Nanobody variants against a Lachnospiraceae DjlA N-terminal domain-containing protein

The target was the co-chaperone DjlA N-terminal domain-containing protein from Lachnospiraceae.

Target sequence: MDANKEWMKDPALTGIDKAKLSFLEKLFMQSASIDMSNQKEMLPFLLSLSKLSRENNISFDKEEITLIYSILQKYSSKEDIAKMEKISSAFHFQ

Starting nanobody (VHH), numbered sequentially along the chain: EVQLLESGGGEVQPGGSLRLSCAASGSSFIVVMSSWYRQAPGKQREWVSTILANGLTFYAESVKGRFTISRDNAKNTLYLQMSSLRAEDTAVYYCARLTDPPGTFFALSEYWGQGTLVTVKP

Co-folded model of the target and the binder:
């Protein structure tokens, strides 16, 4: 599902650094073709995300993550939300 | 600051077993990934195994069924249980951790140990 580009335009996100939103867009685009139950696909994907985050000095606080997640739920399918939850559990987004 | 120290390496006969440990010390951090890598003489460093924060484990094909990654969060220690060891497992084994400061997400800092040598006699 690639409809997530509209979520980035939501007015509630105007206070969020565009580099952070671009990082999440790349995450969602890359996750679209990944079978999250397949070890050969999941681990390289997570490692690439960690590299991208470090290269761009990306970080989020709890308030930012909470806001972004609520907006993504407005624009995302149930399948996309399930993928986000698997990524979240791997990176301790509780 | 996080510091990692590997231990448990040594010499072993083919078919033998060793348990490697990687103790972490320093500031409190959320551990996102913990991994083992190895580097044999004349070869590039290769990935061996990873355990994620949620407990999911991953293994290189060459070690599946023989190596088990685990951790003890109370001791802040990562383990690699190695069994059915072969000559090709001879390498310096490194632990690595990917961490976040508490209260942040995707800040991700990478830390490496200095390595522990495992030698499987021919």
């Amino acid at each position: 599902m690639d409809a997530n580009k509209e979520w980035m335009k939501d007015p509630a996100l105007t206070g969020i650094d565009k580099a952070k939103l671009s990082f999440l867009e790349k995450l969602f685009m890359q996750s679209a073709s990944i079978d999250m139950s397949n070890q050969k696909e999941m681990l390289p994907f997570l490692l690439s995300l960690s590299k991208l985050s470090r290269e761009n000095n990306i970080s989020f606080d709890k308030e930012e993550i909470t806001l972004i997640y609520s907006i993504l739920q407005k624009y995302s399918s149930k399948e996309d939300i399930a993928k986000m939850e698997k990524i979240s559990s791997a990176f301790h987004f509780q | 600051e996080v510091q990692l120290l590997e231990s448990g390496g040594g010499e072993v006969q083919p078919g033998g077993s060793l348990r490697l440990s990687c103790a972490a010390s320093g500031s409190s951090f959320i551990v996102v990934m913990s991994s083992w890598y190895r580097q044999a003489p004349g070869k590039q460093r290769e990935w061996v195994s990873t355990i994620l924060a949620n407990g999911l484990t991953f293994y290189a094909e060459s070690v599946k069924g023989r190596f088990t990654i685990s951790r003890d969060n109370a001791k802040n220690t990562l383990y690699l249980q190695m069994s059915s060891l072969r000559a090709e497992d001879t390498a310096v084994y490194y632990c690595a951790r990917l961490t976040d400061p508490p209260g942040t997400f995707f800040a991700l800092s990478e830390y490496w140990g200095q390595g522990t040598l495992v030698t499987v006699k021919p």

All structures and changes in binding described here were predicted by computation, and none was measured.

The first variant carried Val32→Pro in CDR1, where the valine lay against target Phe91. The prediction suggested that this substitution left affinity for the target lower than that of the starting design, which remained the running best. The variant could not be placed reliably on the target. Proline restricts the backbone and removes an amide hydrogen, which may have disturbed the loop in this sequence context.

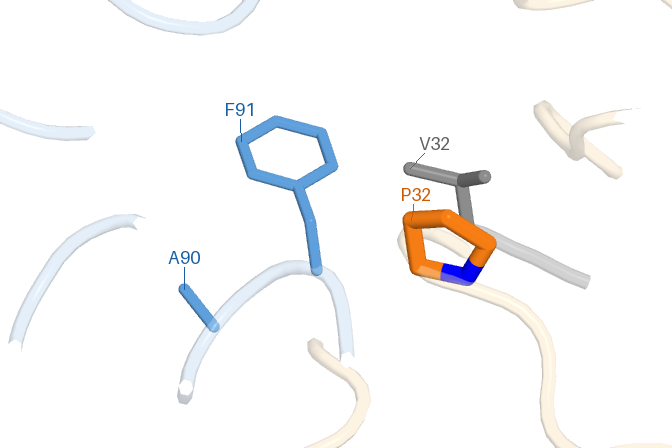
Val32→Pro near target Ala90 and Phe91, with the old side chain in gray, the new one in orange and target residues in blue. Throughout, dashed lines are the polar contacts of just the one model drawn; the description keeps to bonds found in a majority of the models.

Ser34→Asp/Leu56→Glu changed a CDR1 serine with no consistent target contact and a CDR2 leucine that grazed target Met42. The modelled interaction lost strength against the running best. No dependable binding geometry emerged. Placing carboxylates near a largely nonpolar interface may have carried a desolvation cost, but the two substitutions were not tested separately.

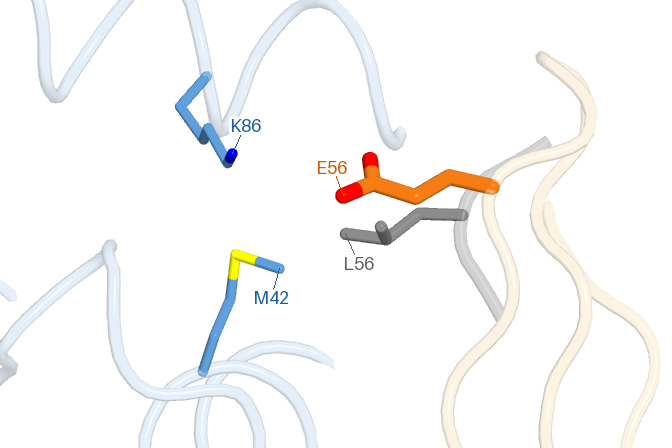
Leu56→Glu with target Met42 and Lys86.

Leu52→Tyr replaced a CDR2 side chain that rested on target Leu46. Carrying this substitution, the computed complex appeared about as stable as the running best. The tyrosine reached target Met36, Gln39, Ala90 and Phe91 and formed a hydrogen bond with that glutamine. Elsewhere, binder Glu110 gained contact with target Leu47, while binder Met33 lost target Leu46. The new contacts may only have compensated for the packing given up, and the leucine was retained.

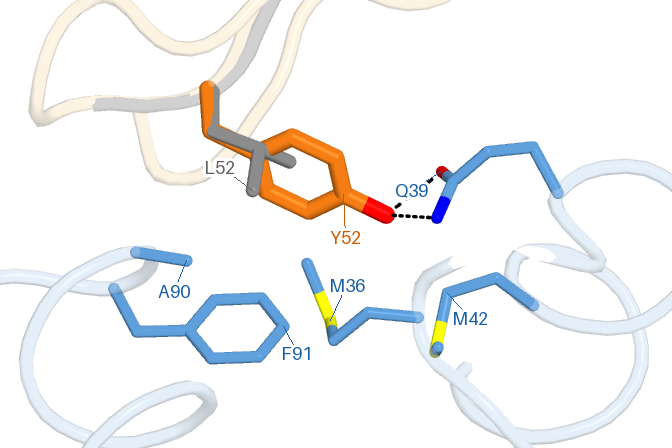
Leu52→Tyr with target Met36, Gln39, Met42, Ala90 and Phe91, the old binder superimposed on the new pose.

In Ile30→Ser/Ala107→Gly, the original CDR1 isoleucine contacted target His92, and the CDR3 alanine lightly touched target Ile58 and Ser59. Benchmarked against the running best, the variant ranked lower for predicted binding. Its position on the target was uncertain. Both substitutions removed nonpolar surface, and glycine may also have loosened CDR3, so either could have been responsible.

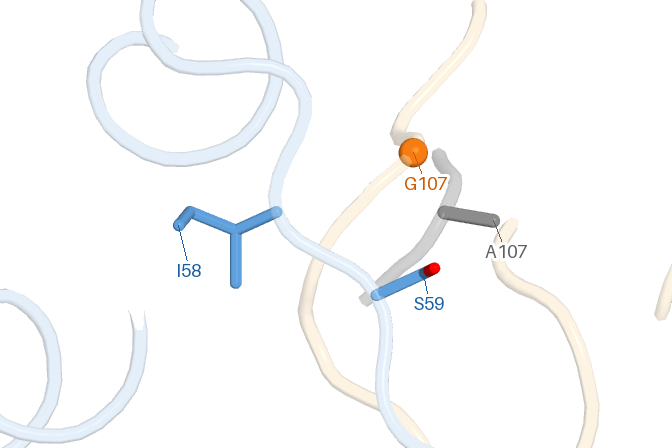
Ala107→Gly beside target Ile58 and Ser59, the variant superimposed on the earlier design's pose.

Phe106→Tyr/Leu108→Lys altered two CDR3 residues. Phe106 sat among target Phe23, Ser53, Phe60, Phe91 and Phe93, with its backbone hydrogen-bonded to that serine, and Leu108 lay against target Ser50, Arg54 and Phe91. This variant was predicted to bind far less tightly than the running best. No reliable complex was obtained. A hydroxyl in a phenylalanine-lined pocket and a positive charge beside target Arg54 were both plausible liabilities, although their shares could not be separated.

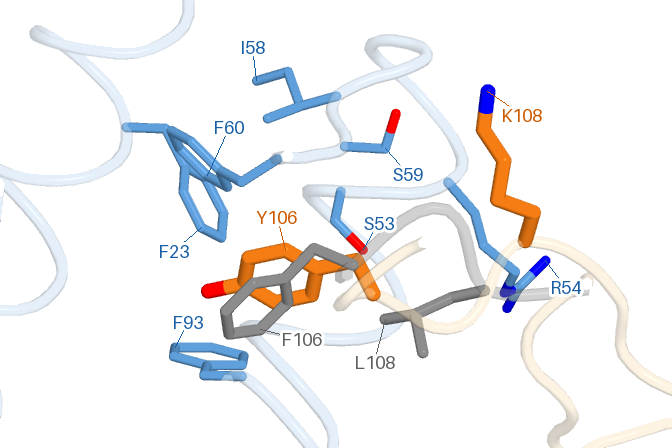
Phe106→Tyr/Leu108→Lys with target Phe23, Ser53, Arg54, Phe60 and Phe93.

Phe106→Leu changed only the residue in that aromatic pocket. It appeared to leave predicted affinity for the target far lower. The new contacts could not be assigned with confidence. Because leucine is also hydrophobic, the result suggested that the pocket needed the size and flat shape of an aromatic ring as well as nonpolar character.

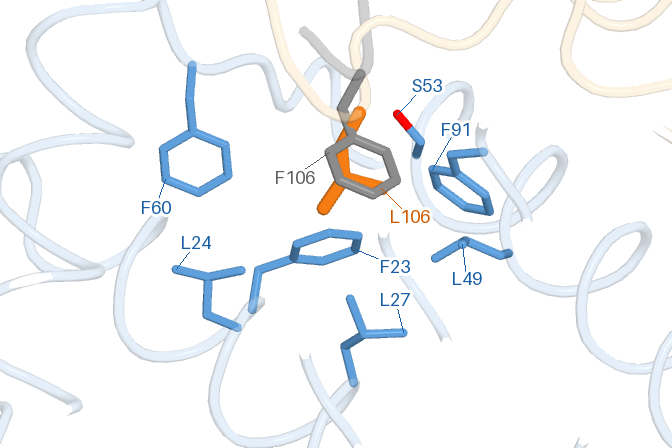
Phe106→Leu among target Phe23, Leu24, Leu27, Leu49, Ser53, Phe60 and Phe91.

Asn54→Phe replaced a CDR2 residue that touched target Ser89 and formed a hydrogen bond with it. The computed interaction lost a great deal of strength against the running best, and the variant had no well-defined placement. The phenyl ring could not have supplied the same hydrogen bond, but its bulk, or the loss of a turn conformation that asparagine adopts readily, may have mattered more.

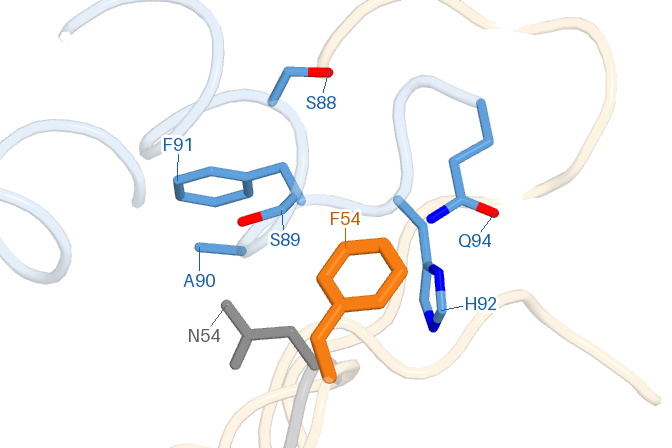
Asn54→Phe near target Ser88, Ser89, Ala90, Phe91, His92 and Gln94, the variant superimposed on the earlier design's pose.

Phe106→Ile/Leu108→Tyr changed the occupant of the aromatic pocket together with the leucine lying on target Ser50, Arg54 and Phe91. Carrying this pair, the modelled complex appeared far less stable than the running best. Its geometry was unresolved. Loss of the ring at binder position 106 could have been enough, as it was with leucine, so the effect of Tyr108 remained unknown.

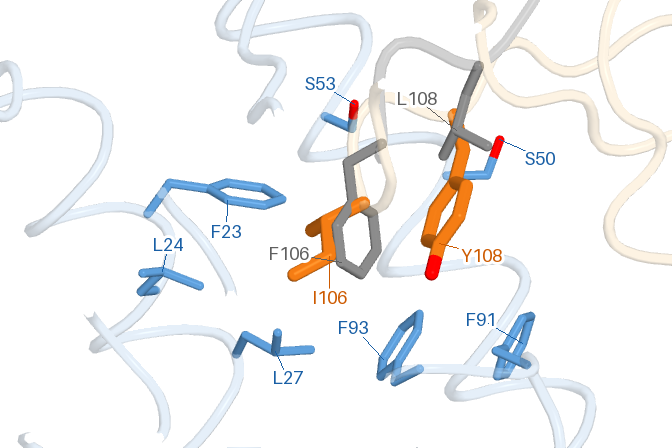
Phe106→Ile/Leu108→Tyr with target Phe23, Leu27, Ser50, Ser53, Phe91 and Phe93.

Phe105→Lys replaced a CDR3 residue that made a main-chain hydrogen bond with the backbone of target Phe60 and contacted target Phe60, Asp61, Lys62, Ile65, His92 and Phe93. Against the running best, the variant ranked far lower for predicted binding. No trustworthy arrangement of the two chains was found. A flexible, charged lysine probably could not reproduce the broad packing of the ring, and it may also have been repelled by target Lys62.

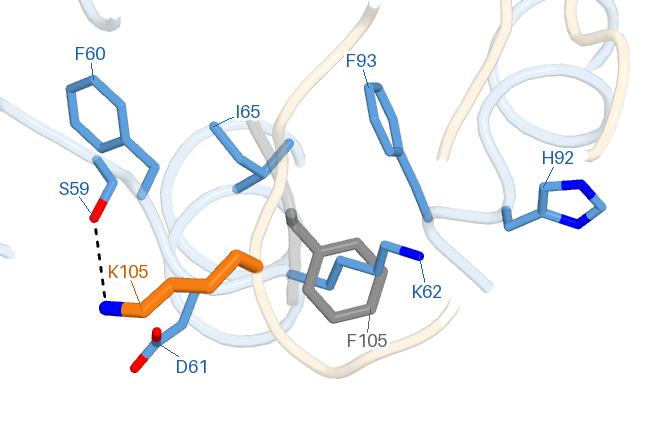
Phe105→Lys with target Phe60, Asp61, Lys62, Ile65, His92 and Phe93.

Thr104→Arg changed the preceding CDR3 residue, which made only marginal contact with target Phe60. The variant was predicted to bind more tightly than the running best and took its place. Arg104 formed a hydrogen bond with target Ser59 and lay along the target loop from Ser59 to Asp61. Its reach and hydrogen bonding, perhaps helped by the negative charge of that aspartate, apparently outweighed its proximity to the positively charged target Lys20.

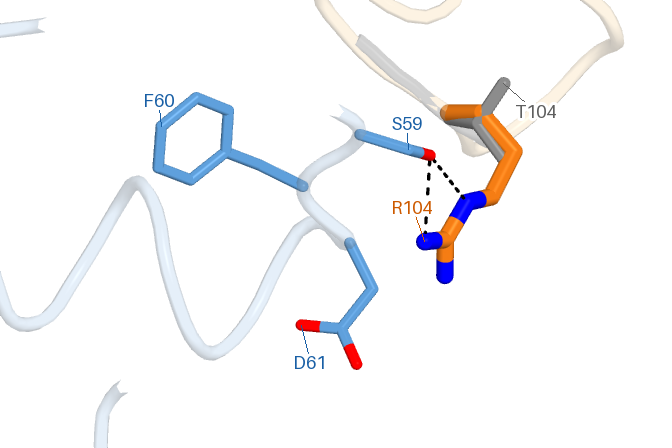
Thr104→Arg beside target Ser59, Phe60 and Asp61.

Tyr59→His/Arg104→Gly was made in this new background, where binder Tyr59 in CDR2 just reached target Gln39 and Arg104 engaged target Ser59, Phe60 and Asp61. The pair seemed to leave computed affinity lower. The binder adopted a different pose, in which His59 had no persistent contact and Gly104 only brushed target Ser88. Losing the arginine contacts and making CDR3 more flexible offered a likely explanation, although a contribution from His59 was not excluded.

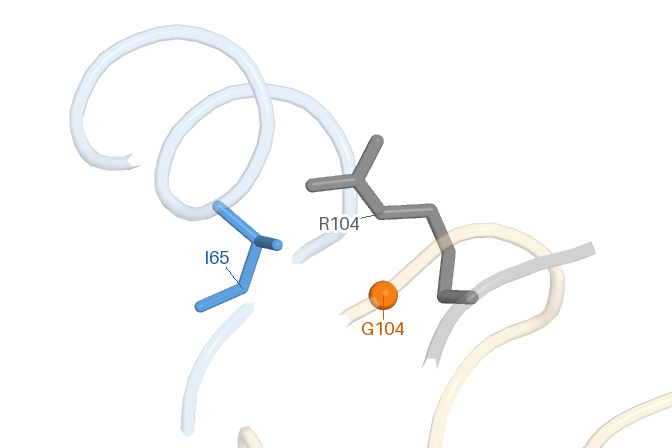
Arg104→Gly with target Ile65, the old binder superimposed on the new pose.

Tyr59→Gln changed only the tyrosine that grazed target Gln39. The modelled interaction kept roughly the strength of the running best, and the substitution was not carried forward. Binder Gln59 formed a hydrogen bond with target Gln39 through its backbone, as the tyrosine had in the starting design. The side chain at this position therefore seemed to contribute little.

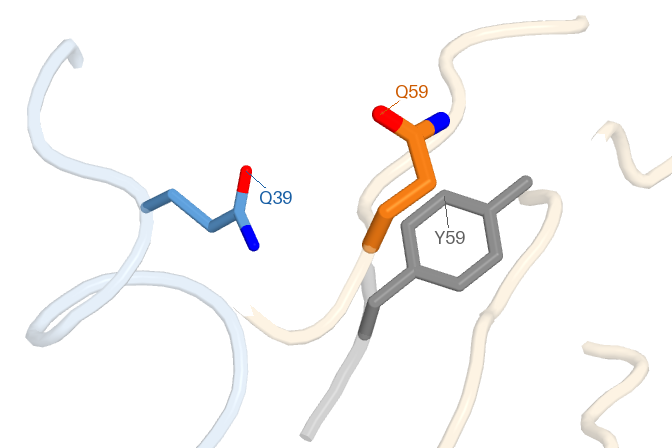
Tyr59→Gln beside target Gln39.

Ile30→Ser/Asp100→Arg replaced two residues that contacted target His92, with the CDR3 aspartate also forming a hydrogen bond to it. With both substitutions, the predicted complex appeared less stable than the running best. Ser30 made no consistent contact, while Arg100 hydrogen-bonded to the backbone of target His92 and lay against target Phe93. Binder Phe105 also lost its contact with that histidine. Both variants containing Ser30 thus fared worse, which was consistent with a preference for a nonpolar residue there, but neither isolated the substitution.

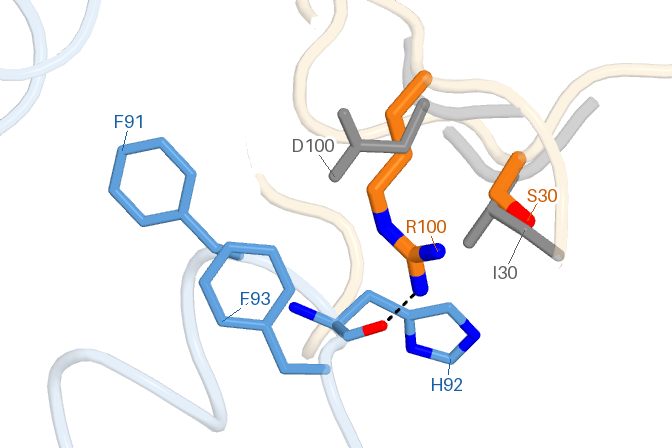
Ile30→Ser/Asp100→Arg with target Phe91, His92 and Phe93.

Ile30→Tyr/Phe58→Glu changed the isoleucine next to target His92 and a CDR2 phenylalanine resting on target Gln39 and Leu43. Compared with the running best, the variant ranked lower for computed binding. Tyr30 still contacted target His92, whereas Glu58 touched target Gln39 and Lys40 and no longer reached Leu43. Binder Leu56 and Thr57 gained contacts with target Gln39, binder Lys64 came near the like-charged target Lys40, and binder Asn54 separated from target Ser89. Reduced nonpolar cover of target Leu43 was one plausible cause among these coupled changes.

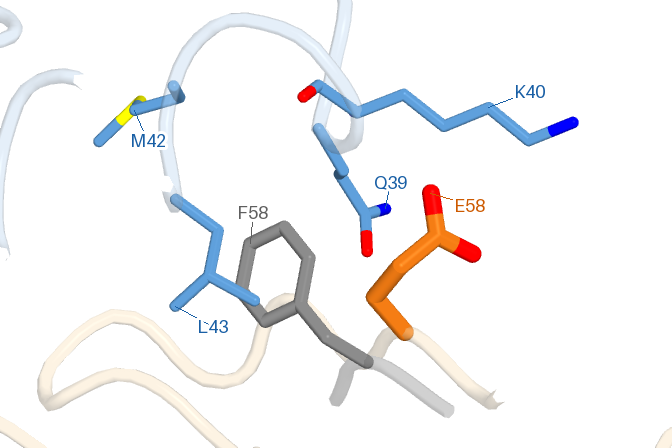
Phe58→Glu with target Gln39, Lys40, Met42 and Leu43.

Phe106→Trp enlarged the ring that, in the running best, contacted target Phe23, Leu27, Phe60, Phe91 and Phe93. The variant was expected to bind about as tightly as the running best, and phenylalanine was retained. Tryptophan preserved those contacts and the backbone hydrogen bond to target Ser53, and also reached target Leu49. Binder Asn54 gained contact with target Ala90 but lost its hydrogen bond to target Ser89. Binder Ala107 met target Ser59, and binder Met33 lost target Leu46. The pocket apparently accepted a larger aromatic residue without net benefit.

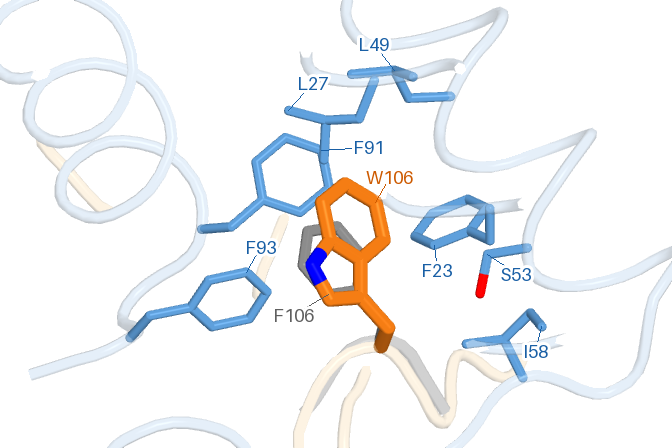
Phe106→Trp among target Phe23, Leu27, Leu49, Ser53, Ile58, Phe91 and Phe93.

Asp100→Asn neutralized the CDR3 residue that touched and hydrogen-bonded to target His92. The substitution appeared to leave predicted affinity higher, and it joined Arg104 in the running best. Asn100 had no steady partner on the target in this comparison. Binder Ala107 gained contact with target Ser59, and binder Ile30 lost target His92. These contacts did not explain the improvement, although a neutral amide may have been less costly to desolvate at the interface edge than a charged group.

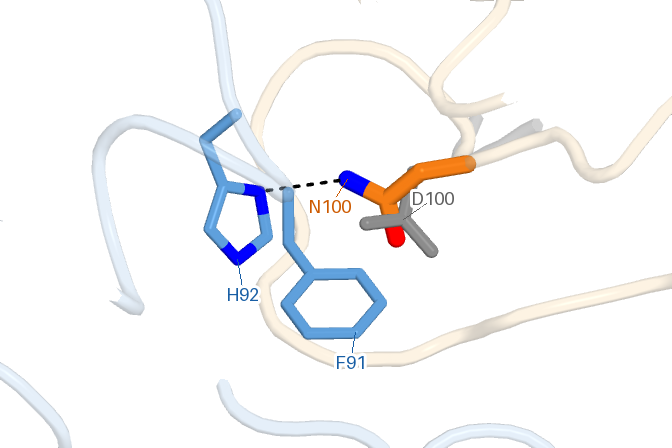
Asp100→Asn near target Phe91 and His92.

Val32→Pro/Ala53→Gly changed the CDR1 valine on target Phe91 and a CDR2 alanine in slight contact with target Ala90. The modelled interaction gained a great deal of strength over the running best, and both substitutions were carried forward. Pro32 lay against target Phe91 and Phe93, and the backbones of binder Gly53 and Asn54 both hydrogen-bonded to the backbone of target Ala90. Binder Leu98 shifted from target Ser50 to Arg54, and binder Met33 lost target Leu43.

Removing the alanine methyl group may have let CDR2 approach closely enough for main-chain pairing while accommodating the proline. Proline alone had lowered predicted binding in the starting design, so its effect may have depended on Gly53 or on the intervening CDR3 substitutions. Gly53 was not tested alone, and the gain could be assigned only to the pair.

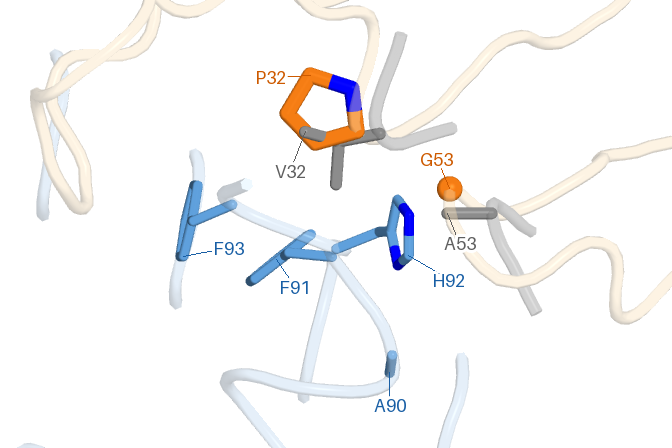
Val32→Pro/Ala53→Gly with target Ala90, Phe91, His92 and Phe93.

Leu108→His replaced the CDR3 leucine that now contacted target Ser50, Arg54 and Phe93. Carrying histidine, the computed complex appeared far less stable than the running best. His108 hydrogen-bonded to target Ser50 and touched target Arg54 and Phe91, and binder Phe106 gained packing with target Ser53. However, binder Pro32 lost target Phe93, binder Met33 lost target Leu46, and binder Asn54 lost its main-chain bond to target Ala90. The polar ring probably fitted this site poorly and unsettled neighboring contacts, at a cost that its hydrogen bond did not repay.

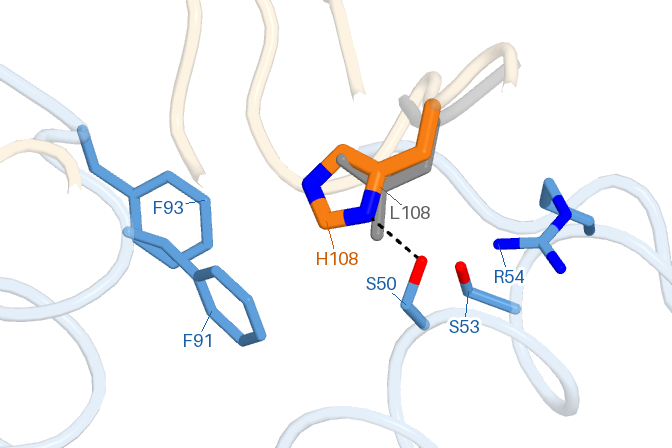
Leu108→His with target Ser50, Ser53, Arg54, Phe91 and Phe93.

The best design overall carried Val32→Pro/Ala53→Gly/Asp100→Asn/Thr104→Arg. It ranked far above the starting design for predicted binding, and its interface was modelled with confidence.

Final sequence: EVQLLESGGGEVQPGGSLRLSCAASGSSFIVPMSSWYRQAPGKQREWVSTILGNGLTFYAESVKGRFTISRDNAKNTLYLQMSSLRAEDTAVYYCARLTNPPGRFFALSEYWGQGTLVTVKP

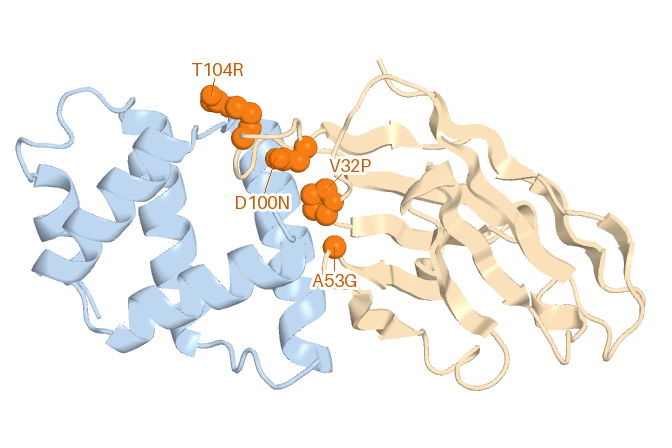
The whole final complex, with the target in pale blue, the binder in pale orange and the side chains that differ from the start as orange spheres.

Taken together, the predictions favored a binder anchored by hydrophobic CDR3 residues. At position 106 they favored phenylalanine or tryptophan, filling the pocket lined by target Phe23, Leu27, Leu49, Phe60, Phe91 and Phe93. On either side, they favored phenylalanine at 105, paired with the backbone of target Phe60, and leucine at 108, against target Ser50, Arg54 and Phe93. Around this core, arginine was preferred at 104, where it could hydrogen-bond to target Ser59, and neutral asparagine at 100. Binder Pro32 and Gly53 were favored as a pair, with packing on target Phe91 and Phe93 and main-chain bonding to target Ala90.

The best design also kept binder Met33, Trp47, Thr50, Leu52, Leu56 and Phe58 over the nonpolar helical surface of target Met42, Leu43, Leu46 and Leu47. Tyrosine at binder position 52 and glutamine at 59 were tolerated without gain. The predictions argued most clearly against an aliphatic residue such as leucine at 106, lysine at 105, histidine at 108 and phenylalanine in place of Asn54, and also against proline at 32 as a lone change to the starting design. On the weaker evidence of paired substitutions, they disfavored serine at 30, acidic residues at 34, 56 and 58, and glycine at 104 or 107.